# A nanobody against a Marvinvirus helix-turn-helix DNA binding protein

Target sequence (possibly one domain of the protein): MGADQYPEFKKITEPVFADVEAIVMMARDRYYLPLKAVERRVAAHLMHRSGMCYQEIAEVMRVRKRSVERYLEHPVPPIYDIDENGQRVSVSIETLTNMSVEVDTIAV

Starting nanobody: QVKLEESGGGSVQTGGSLRLTCAASGRTNIFFSIGWFRQAPGKEREFVSGINLIYESTGYADSVKGRFTISRDNAKNTVDLQMNSLKPEDTAIYYCAASSDVKFKTDPADYDYWGQGTQVTVSS

Computed backbone of the complex, before any changes:
């Protein structure tokens, strides 16, 4: 009987640069952009959180519905953006959700 | 559905100070950056200062760096421009503008919503 299997060190997901303005443009404005893989996954999550179904997301992103399914099976990774002064800014999924949802303001 | 209103303009002598306020109302959750612009008679509208409402980063035109400070008051839903050490060259109509872009831009064409403007006059 073997000794305990050594646990593999789980990789800590390091933050990945993502162009938040481009992500929001796709997710909020439904404007197609040729995003890189991490940005597409984030955009798909944002559109899904906003209430879009997989087929609608696939149409906006110009991908197959199966690709949307794969994007949504993986969690949103930690991301950072670069601000107007060249500084890194960590961006949470909650912040992205707030920027990407077209929510009508209730009349004041 | 977004309304921007500038206030705080007026006349002041060289070396004086003024504080402009941009108050936003209506559908304010759709814009993420605010810019201050100014237009002197016979000149084009030019960028003065900007603020990213999400990242809180700020920026300034070279001509106003060190004299002007942009800030945000979340409680009042306002963005202020503190203008110190004013010069006659600062005389202009000042406009606040809002953009749905995450990052503020220096080109007026990138801004979707504009206030009516407030006059700032700096006398010798």
């Amino acid at each position: 009987m073997g000794a305990d299997q050594y646990p593999e060190f789980k990789k800590i997901t390091e933050p990945v640069f993502a162009d938040v303005e481009a992500i929001v443009m796709m997710a909020r404005d439904r404007y197609y952009l040729p995003l890189k893989a991490v940005e597409r996954r984030v955009a798909a999550h944002l559109m899904h959180r906003s209430g879009m179904c997989y087929q609608e997301i696939a149409e906006v992103m110009r991908v197959r519905k199966r690709s949307v399914e794969r994007y949504l099976e993986h969690p949103v990774p930690p991301i950072y953006d670069i601000d107007e002064n060249g500084q890194r800014v960590s961006v949470s999924i909650e912040t992205l959700t707030n920027m990407s949802v077209e929510v009508d303001t209730i009349a004041v | 559905q977004v309304k921007l209103e500038e206030s705080g303009g007026g006349s002041v002598q060289t070396g004086g100070s003024l504080r402009l306020t941009c108050a936003a109302s209506g559908r304010t959750n759709i814009f993420f950056s605010i810019g201050w612009f100014r237009q002197a008679p016979g000149k084009e509208r030019e960028f003065v200062s900007g603020i990213n409402l999400i990242y809180e980063s700020t920026g300034y035109a070279d001509s106003v760096k060190g004299r002007f400070t942009i800030s945000r008051d979340n409680a009042k839903n306002t963005v202020d421009l503190q203008m110190n050490s004013l010069k006659p060259e600062d005389t202009a109509i000042y406009y606040c503008a809002a953009s749905s872009d995450v990052k503020f831009k220096t080109d007026p064409a990138d801004y979707d919503y504009w206030g009516q403007g407030t006059q700032v006059t700096v006398s010798s």

The site combines helical residues of the target (Glu21, Arg28, Met99), strand residues (Asp81 to Asp83, Val89) and loops, including Glu84 and the C-terminal tail. It is largely acidic, with hydrophobic patches. The binder's CDR1 meets Met99 and the tail, CDR2 covers the strands, and CDR3 reaches Glu21 and Glu84. Numbering runs sequentially along each chain and follows no antibody scheme.

All structures here are predictions, and every effect on binding is computed from them, not measured. Each trial modifies the current lead, initially the starting nanobody, and is compared with it.

## Trial 1: G26T + N52Y + K103I

With G26T + N52Y + K103I, predicted affinity decreases sharply, and no reliable pose emerges. In the lead, binder Gly26 only grazes the target, but Asn52 hydrogen-bonds to target Glu84, and Lys103 forms a salt bridge with target Asp81 and a hydrogen bond to the Ile82 backbone. Isoleucine can make neither of these lysine interactions, and tyrosine may crowd Glu84, though the effects cannot be separated.

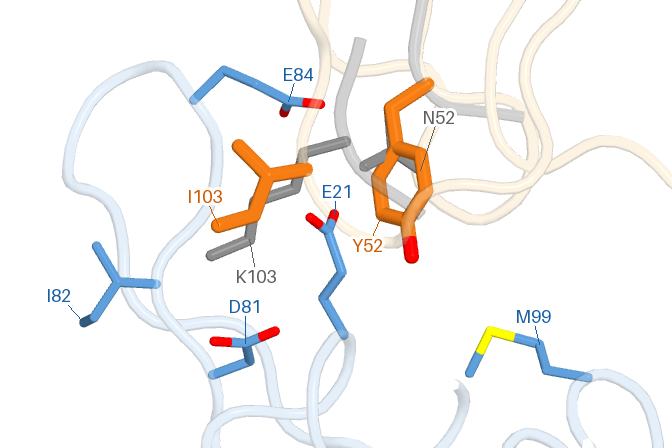
K103I and N52Y overlaid on the lead's pose near target Glu21, Asp81, Ile82, Glu84 and Met99, with old side chains gray, new ones orange and target residues blue. These views use one predicted model apiece and draw its polar contacts as dashes; some don't hold up in repeat predictions, and the text doesn't count them.

## Trial 2: F104W

F104W is predicted to bind worse. Like phenylalanine, the CDR3 tryptophan packs against target Glu84 and hydrogen-bonds to it through the backbone. However, the pose shifts: binder Tyr55 gains contact with target Val20, while binder Lys103 loses its backbone hydrogen bond to target Glu21. In this setting, the larger ring seems to unsettle its neighbours.

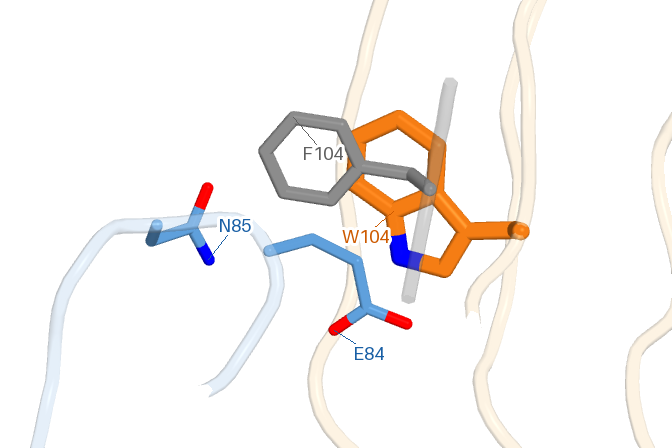
F104W beside target Glu84 and Asn85.

## Trial 3: Y55H

Y55H makes the nanobody far less likely to bind, by the model, and leaves its pose uncertain. Tyr55 in CDR2 hydrogen-bonds to target Asp81 and lies against Asp81, Asp83, Val89 and Val91. Histidine is shorter and more polar, so it probably cannot both reach the carboxylate and cover the valines.

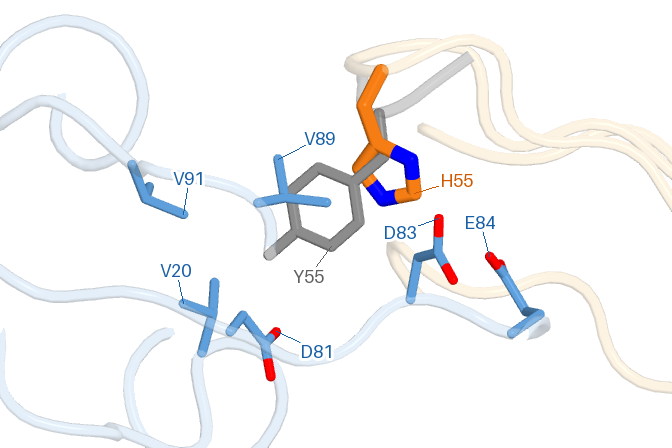
Y55H overlaid on the lead's pose, with target Asp81, Asp83, Val89 and Val91.

## Trial 4: Y55I

Y55I is predicted to be very harmful, again with no dependable pose. Isoleucine is greasy enough for the target's valines, but lacks tyrosine's flat ring and the hydroxyl that suits target Asp81. Hydrophobicity alone appears insufficient.

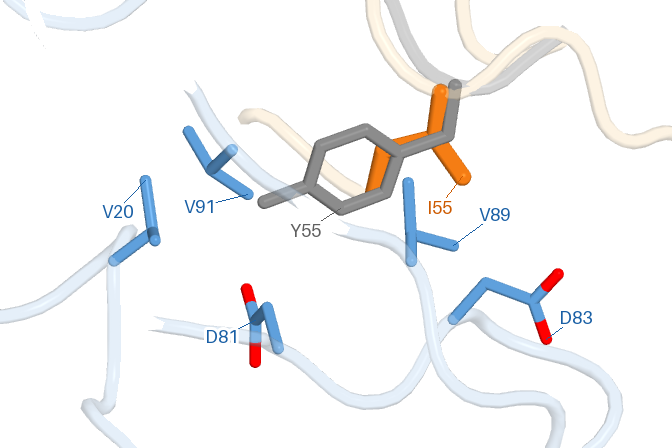
Y55I overlaid on the lead's pose, with target Val20, Asp81, Asp83, Val89 and Val91.

## Trial 5: S100E

The modelled interface deteriorates with S100E. Binder Ser100 in CDR3 makes a backbone hydrogen bond to target Arg28, whereas glutamate finds no stable partner, despite the arginine's opposite charge. Binder Val102 and Lys103 also lose their backbone hydrogen bonds to target Glu21, suggesting that a long acidic side chain disturbs the loop.

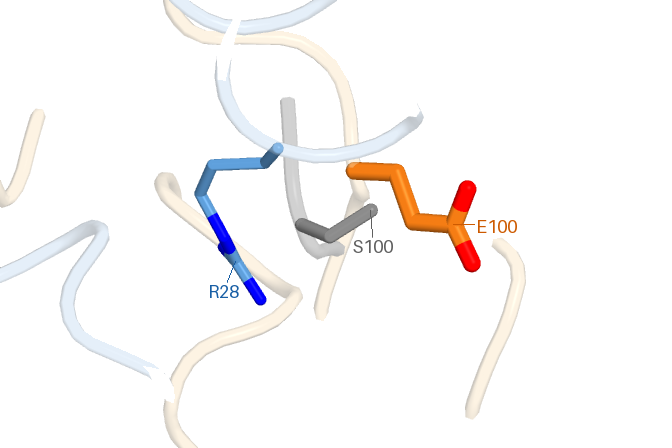
S100E with target Arg28.

## Trial 6: Y55E

Predicted affinity falls steeply with Y55E, and the model cannot place the binder reliably. The substitution removes the ring that covers target Val89 and Val91 and would put a negative charge beside Asp81 and Asp83. Repulsion probably compounds the loss of packing.

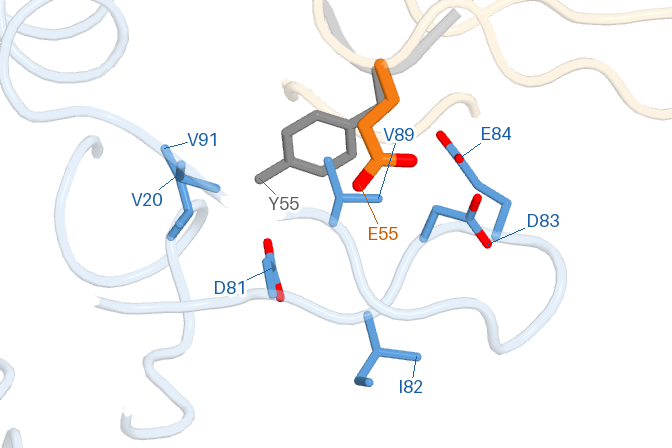
Y55E overlaid on the lead's pose, with target Asp81, Asp83, Glu84, Val89 and Val91.

## Trial 7: N29G + F32Y + F104Y

N29G + F32Y + F104Y is predicted to bind much worse, with no credible pose. In the lead, binder Asn29 brushes target Val103, Phe32 rests on target Met99, and Phe104 rests on target Glu84. Glycine may loosen CDR1, and the added hydroxyls may be costly to bury, but no single substitution can be blamed.

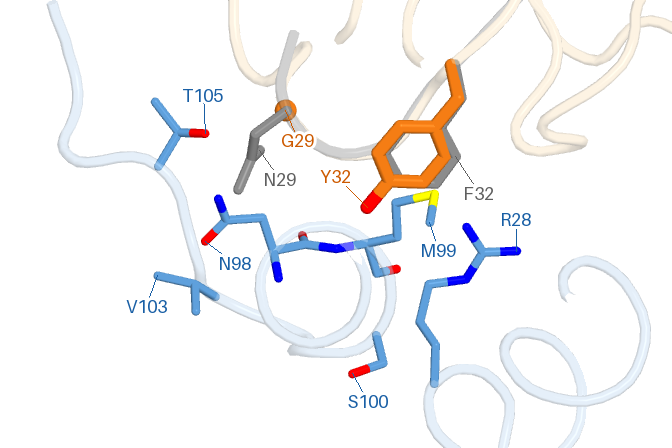
F32Y and N29G overlaid on the lead's pose, with target Arg28, Met99 and Val103.

## Trial 8: V102L

Predicted affinity increases with V102L. In CDR3, leucine retains valine's packing on target Glu21 and Met99 and its backbone hydrogen bond to Glu21, and also reaches Val20. The longer hydrophobic side chain plausibly fills the space between these helices better.

In CDR1, binder Arg27 gains a salt bridge with target Glu102, and Asn29 a hydrogen bond to the target's Val101 backbone. Binder Lys103 loses its backbone hydrogen bond to target Glu21, and Lys105 its salt bridge to that residue. This variant becomes the current lead.

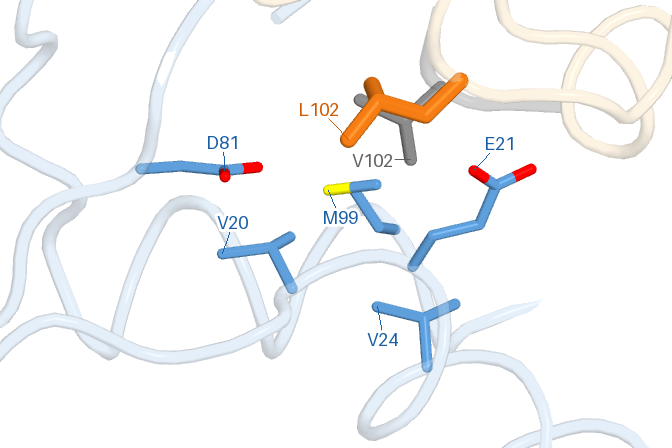
V102L among target Val20, Glu21, Val24, Asp81 and Met99.

## Trial 9: D101E

D101E is predicted to be strongly harmful. Binder Asp101 sits close to the like-charged target Glu21; glutamate keeps the charge but hardly touches that residue. Binder Phe32 gains packing on target Arg28, while Asn29 loses its hydrogen bond to the target's Val101 backbone. A longer acid may suit this acidic surface poorly, but the contacts do not explain so large a decline.

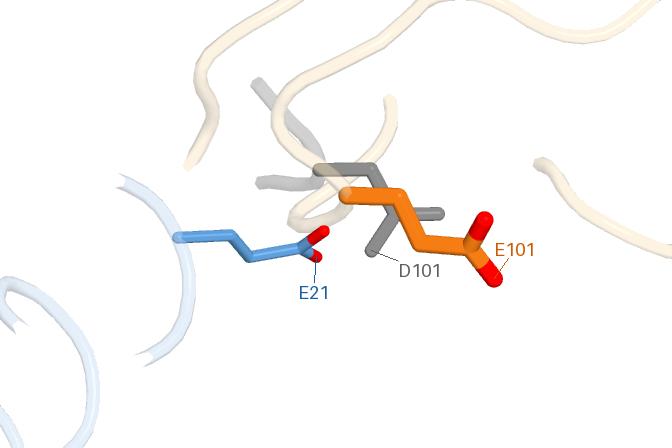
D101E near target Glu21.

## Trial 10: R27L + N52F + F104I

With R27L + N52F + F104I, binding becomes far less likely, by the model, and no pose is trustworthy. Leucine cannot keep binder Arg27's salt bridge to target Glu102, phenylalanine cannot keep Asn52's hydrogen bond to target Glu84, and isoleucine replaces the ring lying on that glutamate. Any of these may contribute.

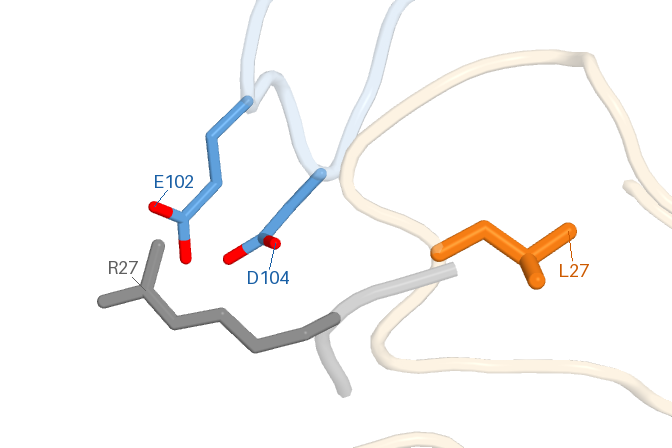
R27L overlaid on the lead's pose, with target Glu102 and Asp104.

## Trial 11: G26F + F31I + D101I

The modelled interface improves with G26F + F31I + D101I. The new side chains touch little: binder Phe26 skims target Asp104 and Thr105, position 31 still has no stable contact, and Ile101 grazes target Glu21. Binder Phe32 gains packing on target Arg28, and Leu102 loses its backbone hydrogen bond to Glu21.

Removing the negative charge beside Glu21 is a plausible benefit, as is a reshaped CDR1, but the trial isolates neither. All three substitutions pass into the current lead.

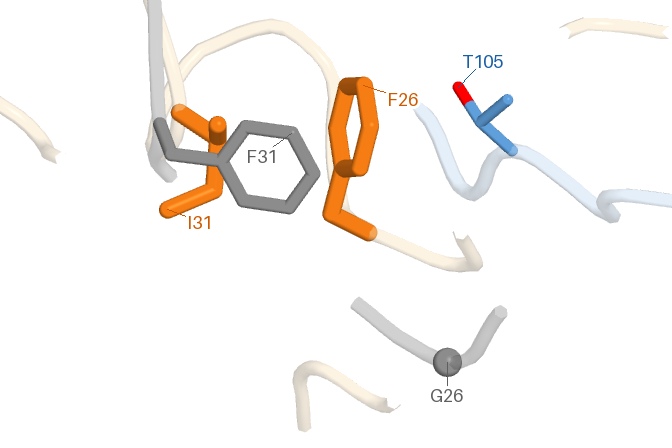
G26F and F31I near target Thr105, with the earlier binder overlaid on the new pose.

## Trial 12: R27H

R27H is predicted to be harmless but brings no gain, so Arg27 stays. The binder's arginine packs on target Glu102 and forms a salt bridge with it, whereas histidine only brushes Glu102 and Asp104. The bridge appears dispensable, perhaps because water competes for both charges.

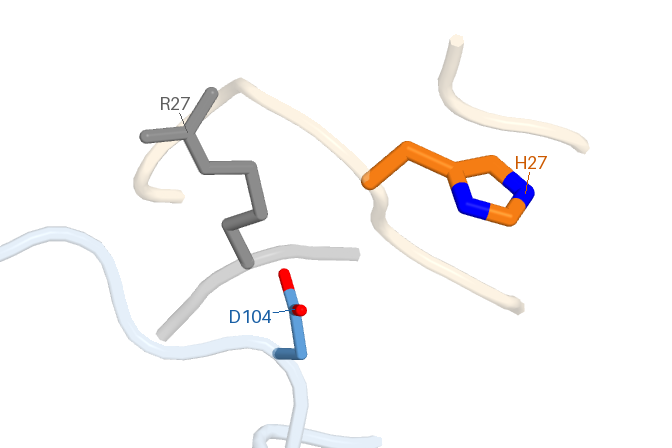
R27H near target Asp104, with the earlier binder overlaid on the new pose.

## Trial 13: R27K + N29F + T58S

Predicted affinity decreases greatly with R27K + N29F + T58S. Binder Lys27 loses the salt bridge to target Glu102, while Ser58 keeps threonine's backbone hydrogen bond to target Asn85. Binder Phe29 retains a backbone hydrogen bond to target Arg28 and packs on Asn98 and Met99, but gives up asparagine's hydrogen bond to the Val101 backbone. Since trial 12 tolerates losing the salt bridge, N29F is the likeliest cause, though it is not tested alone.

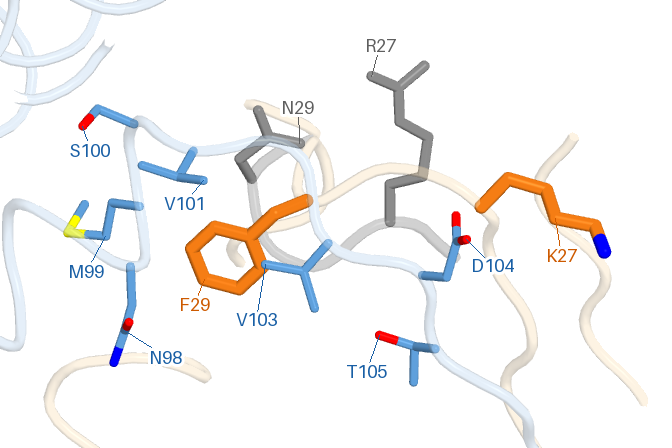
N29F and R27K along the target stretch from Asn98 to Thr105.

## Trial 14: F104W

On the current lead, F104W is predicted to bind better. Tryptophan again keeps the packing and backbone hydrogen bond at target Glu84, and the changes lie elsewhere. Binder Thr28 gains a hydrogen bond to the target's Val103 backbone, Asn29 packs on target Ser100, and Leu102 recovers its backbone hydrogen bond to target Glu21. Packing is lost between binder Phe32 and target Arg28, and between binder Leu102 and target Val20.

The contrast with trial 2 suggests that the substitutions adopted since then let the loops accommodate the larger ring. Trp104 joins the current lead.

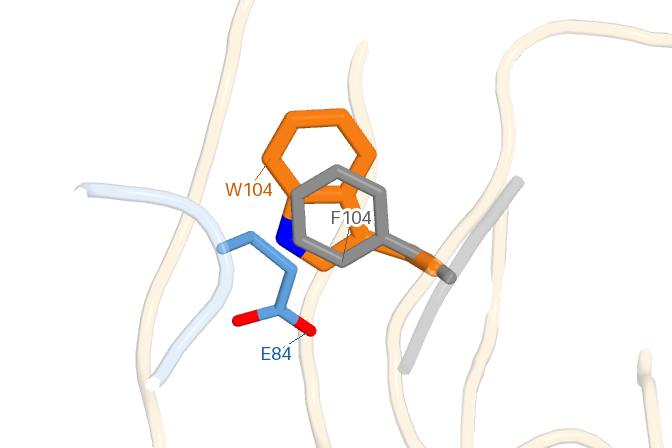
F104W against target Glu84.

## Trial 15: N29L

The modelled interface deteriorates severely with N29L. Binder Asn29 packs on target Arg28, Ser100, Val101 and Glu102, and hydrogen-bonds to the Ser100 backbone and, through its own backbone, to Arg28. Leucine merely grazes target Val103.

The pose shifts, and although binder Leu102 regains target Val20, Phe26 loses a backbone hydrogen bond to target Thr105 and Arg27 lets go of target Glu102. Leucine is close to asparagine in size, so the amide itself seems to hold CDR1 against the tail.

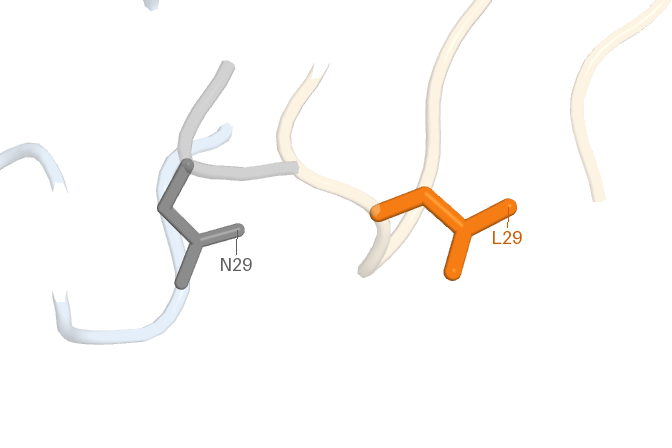
N29L, with the earlier binder overlaid on the new pose and no target residue near enough to draw.

## Trial 16: S100A

S100A leaves predicted affinity essentially unchanged and is not carried forward. Binder Ser100 now only brushes target Glu21, and alanine makes no lasting contact. The hydroxyl seems unimportant, so the setback in trial 5 more likely reflects glutamate's size or charge.

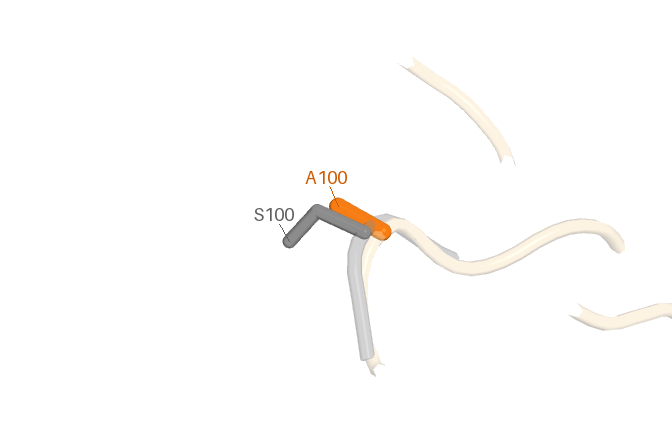
S100A, with no target residue near enough to draw.

## Trial 17: N29Y

N29Y is predicted to bind far worse. The binder's tyrosine packs only on target Glu102, losing asparagine's hydrogen bonds to Arg28 and Ser100. Binder Phe26 and Leu102 lose backbone hydrogen bonds to target Thr105 and Glu21, respectively, and new packing on target Val24 and Val20 does not compensate. A hydroxyl on a bulky ring apparently cannot replace a compact amide.

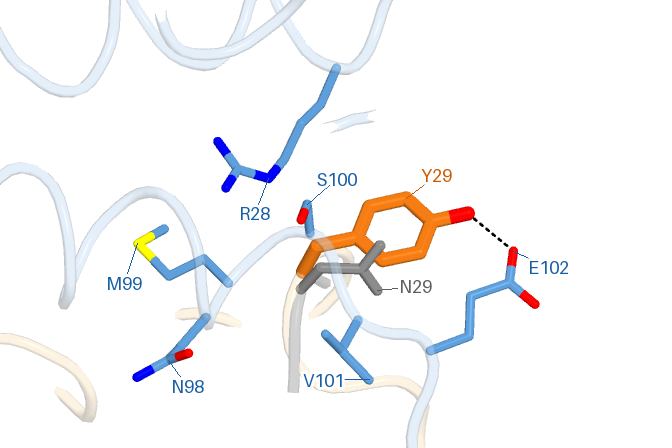
N29Y with target Arg28 and the stretch from Asn98 to Glu102.

## What this target wants from a binder

The best design comes from trial 14 and carries G26F + F31I + D101I + V102L + F104W. It is predicted to bind far better than the starting nanobody, and its interface is modelled with confidence.

Final sequence: QVKLEESGGGSVQTGGSLRLTCAASFRTNIIFSIGWFRQAPGKEREFVSGINLIYESTGYADSVKGRFTISRDNAKNTVDLQMNSLKPEDTAIYYCAASSILKWKTDPADYDYWGQGTQVTVSS

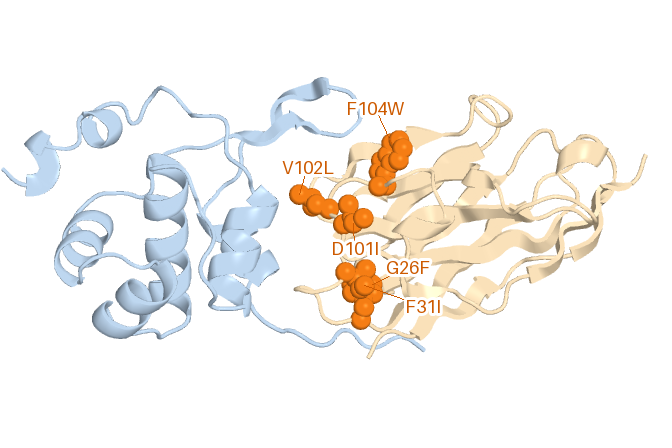
The whole final complex, with the target pale blue, the binder pale orange and side chains that differ from the start as orange spheres.

In CDR2, the predictions favor Tyr55, which combines a hydrogen bond to target Asp81 with packing on Val89 and Val91. In CDR1, they favor the small polar Asn29 against the target's backbone, while binder residues 25, 26 and 28 hydrogen-bond along the tail. In CDR3, they favor hydrophobic Leu102 against target Glu21 and Met99, and an aromatic ring at 104 on target Glu84, with tryptophan preferred only in the later lead.

Binder Asn52 and Lys103 supply polar partners for target Glu84 and Asp81, and Phe32 and Ile54 cover target Met99. These look worth keeping, though none is tested alone. Binder position 27 tolerates histidine, position 100 suits a small side chain, and an uncharged residue at 101 is part of a favorable combination.

The predictions disfavor histidine, isoleucine or glutamate at binder position 55, hydrophobic or aromatic replacements for Asn29, and glutamate at 100 or 101, near the target's acidic surface.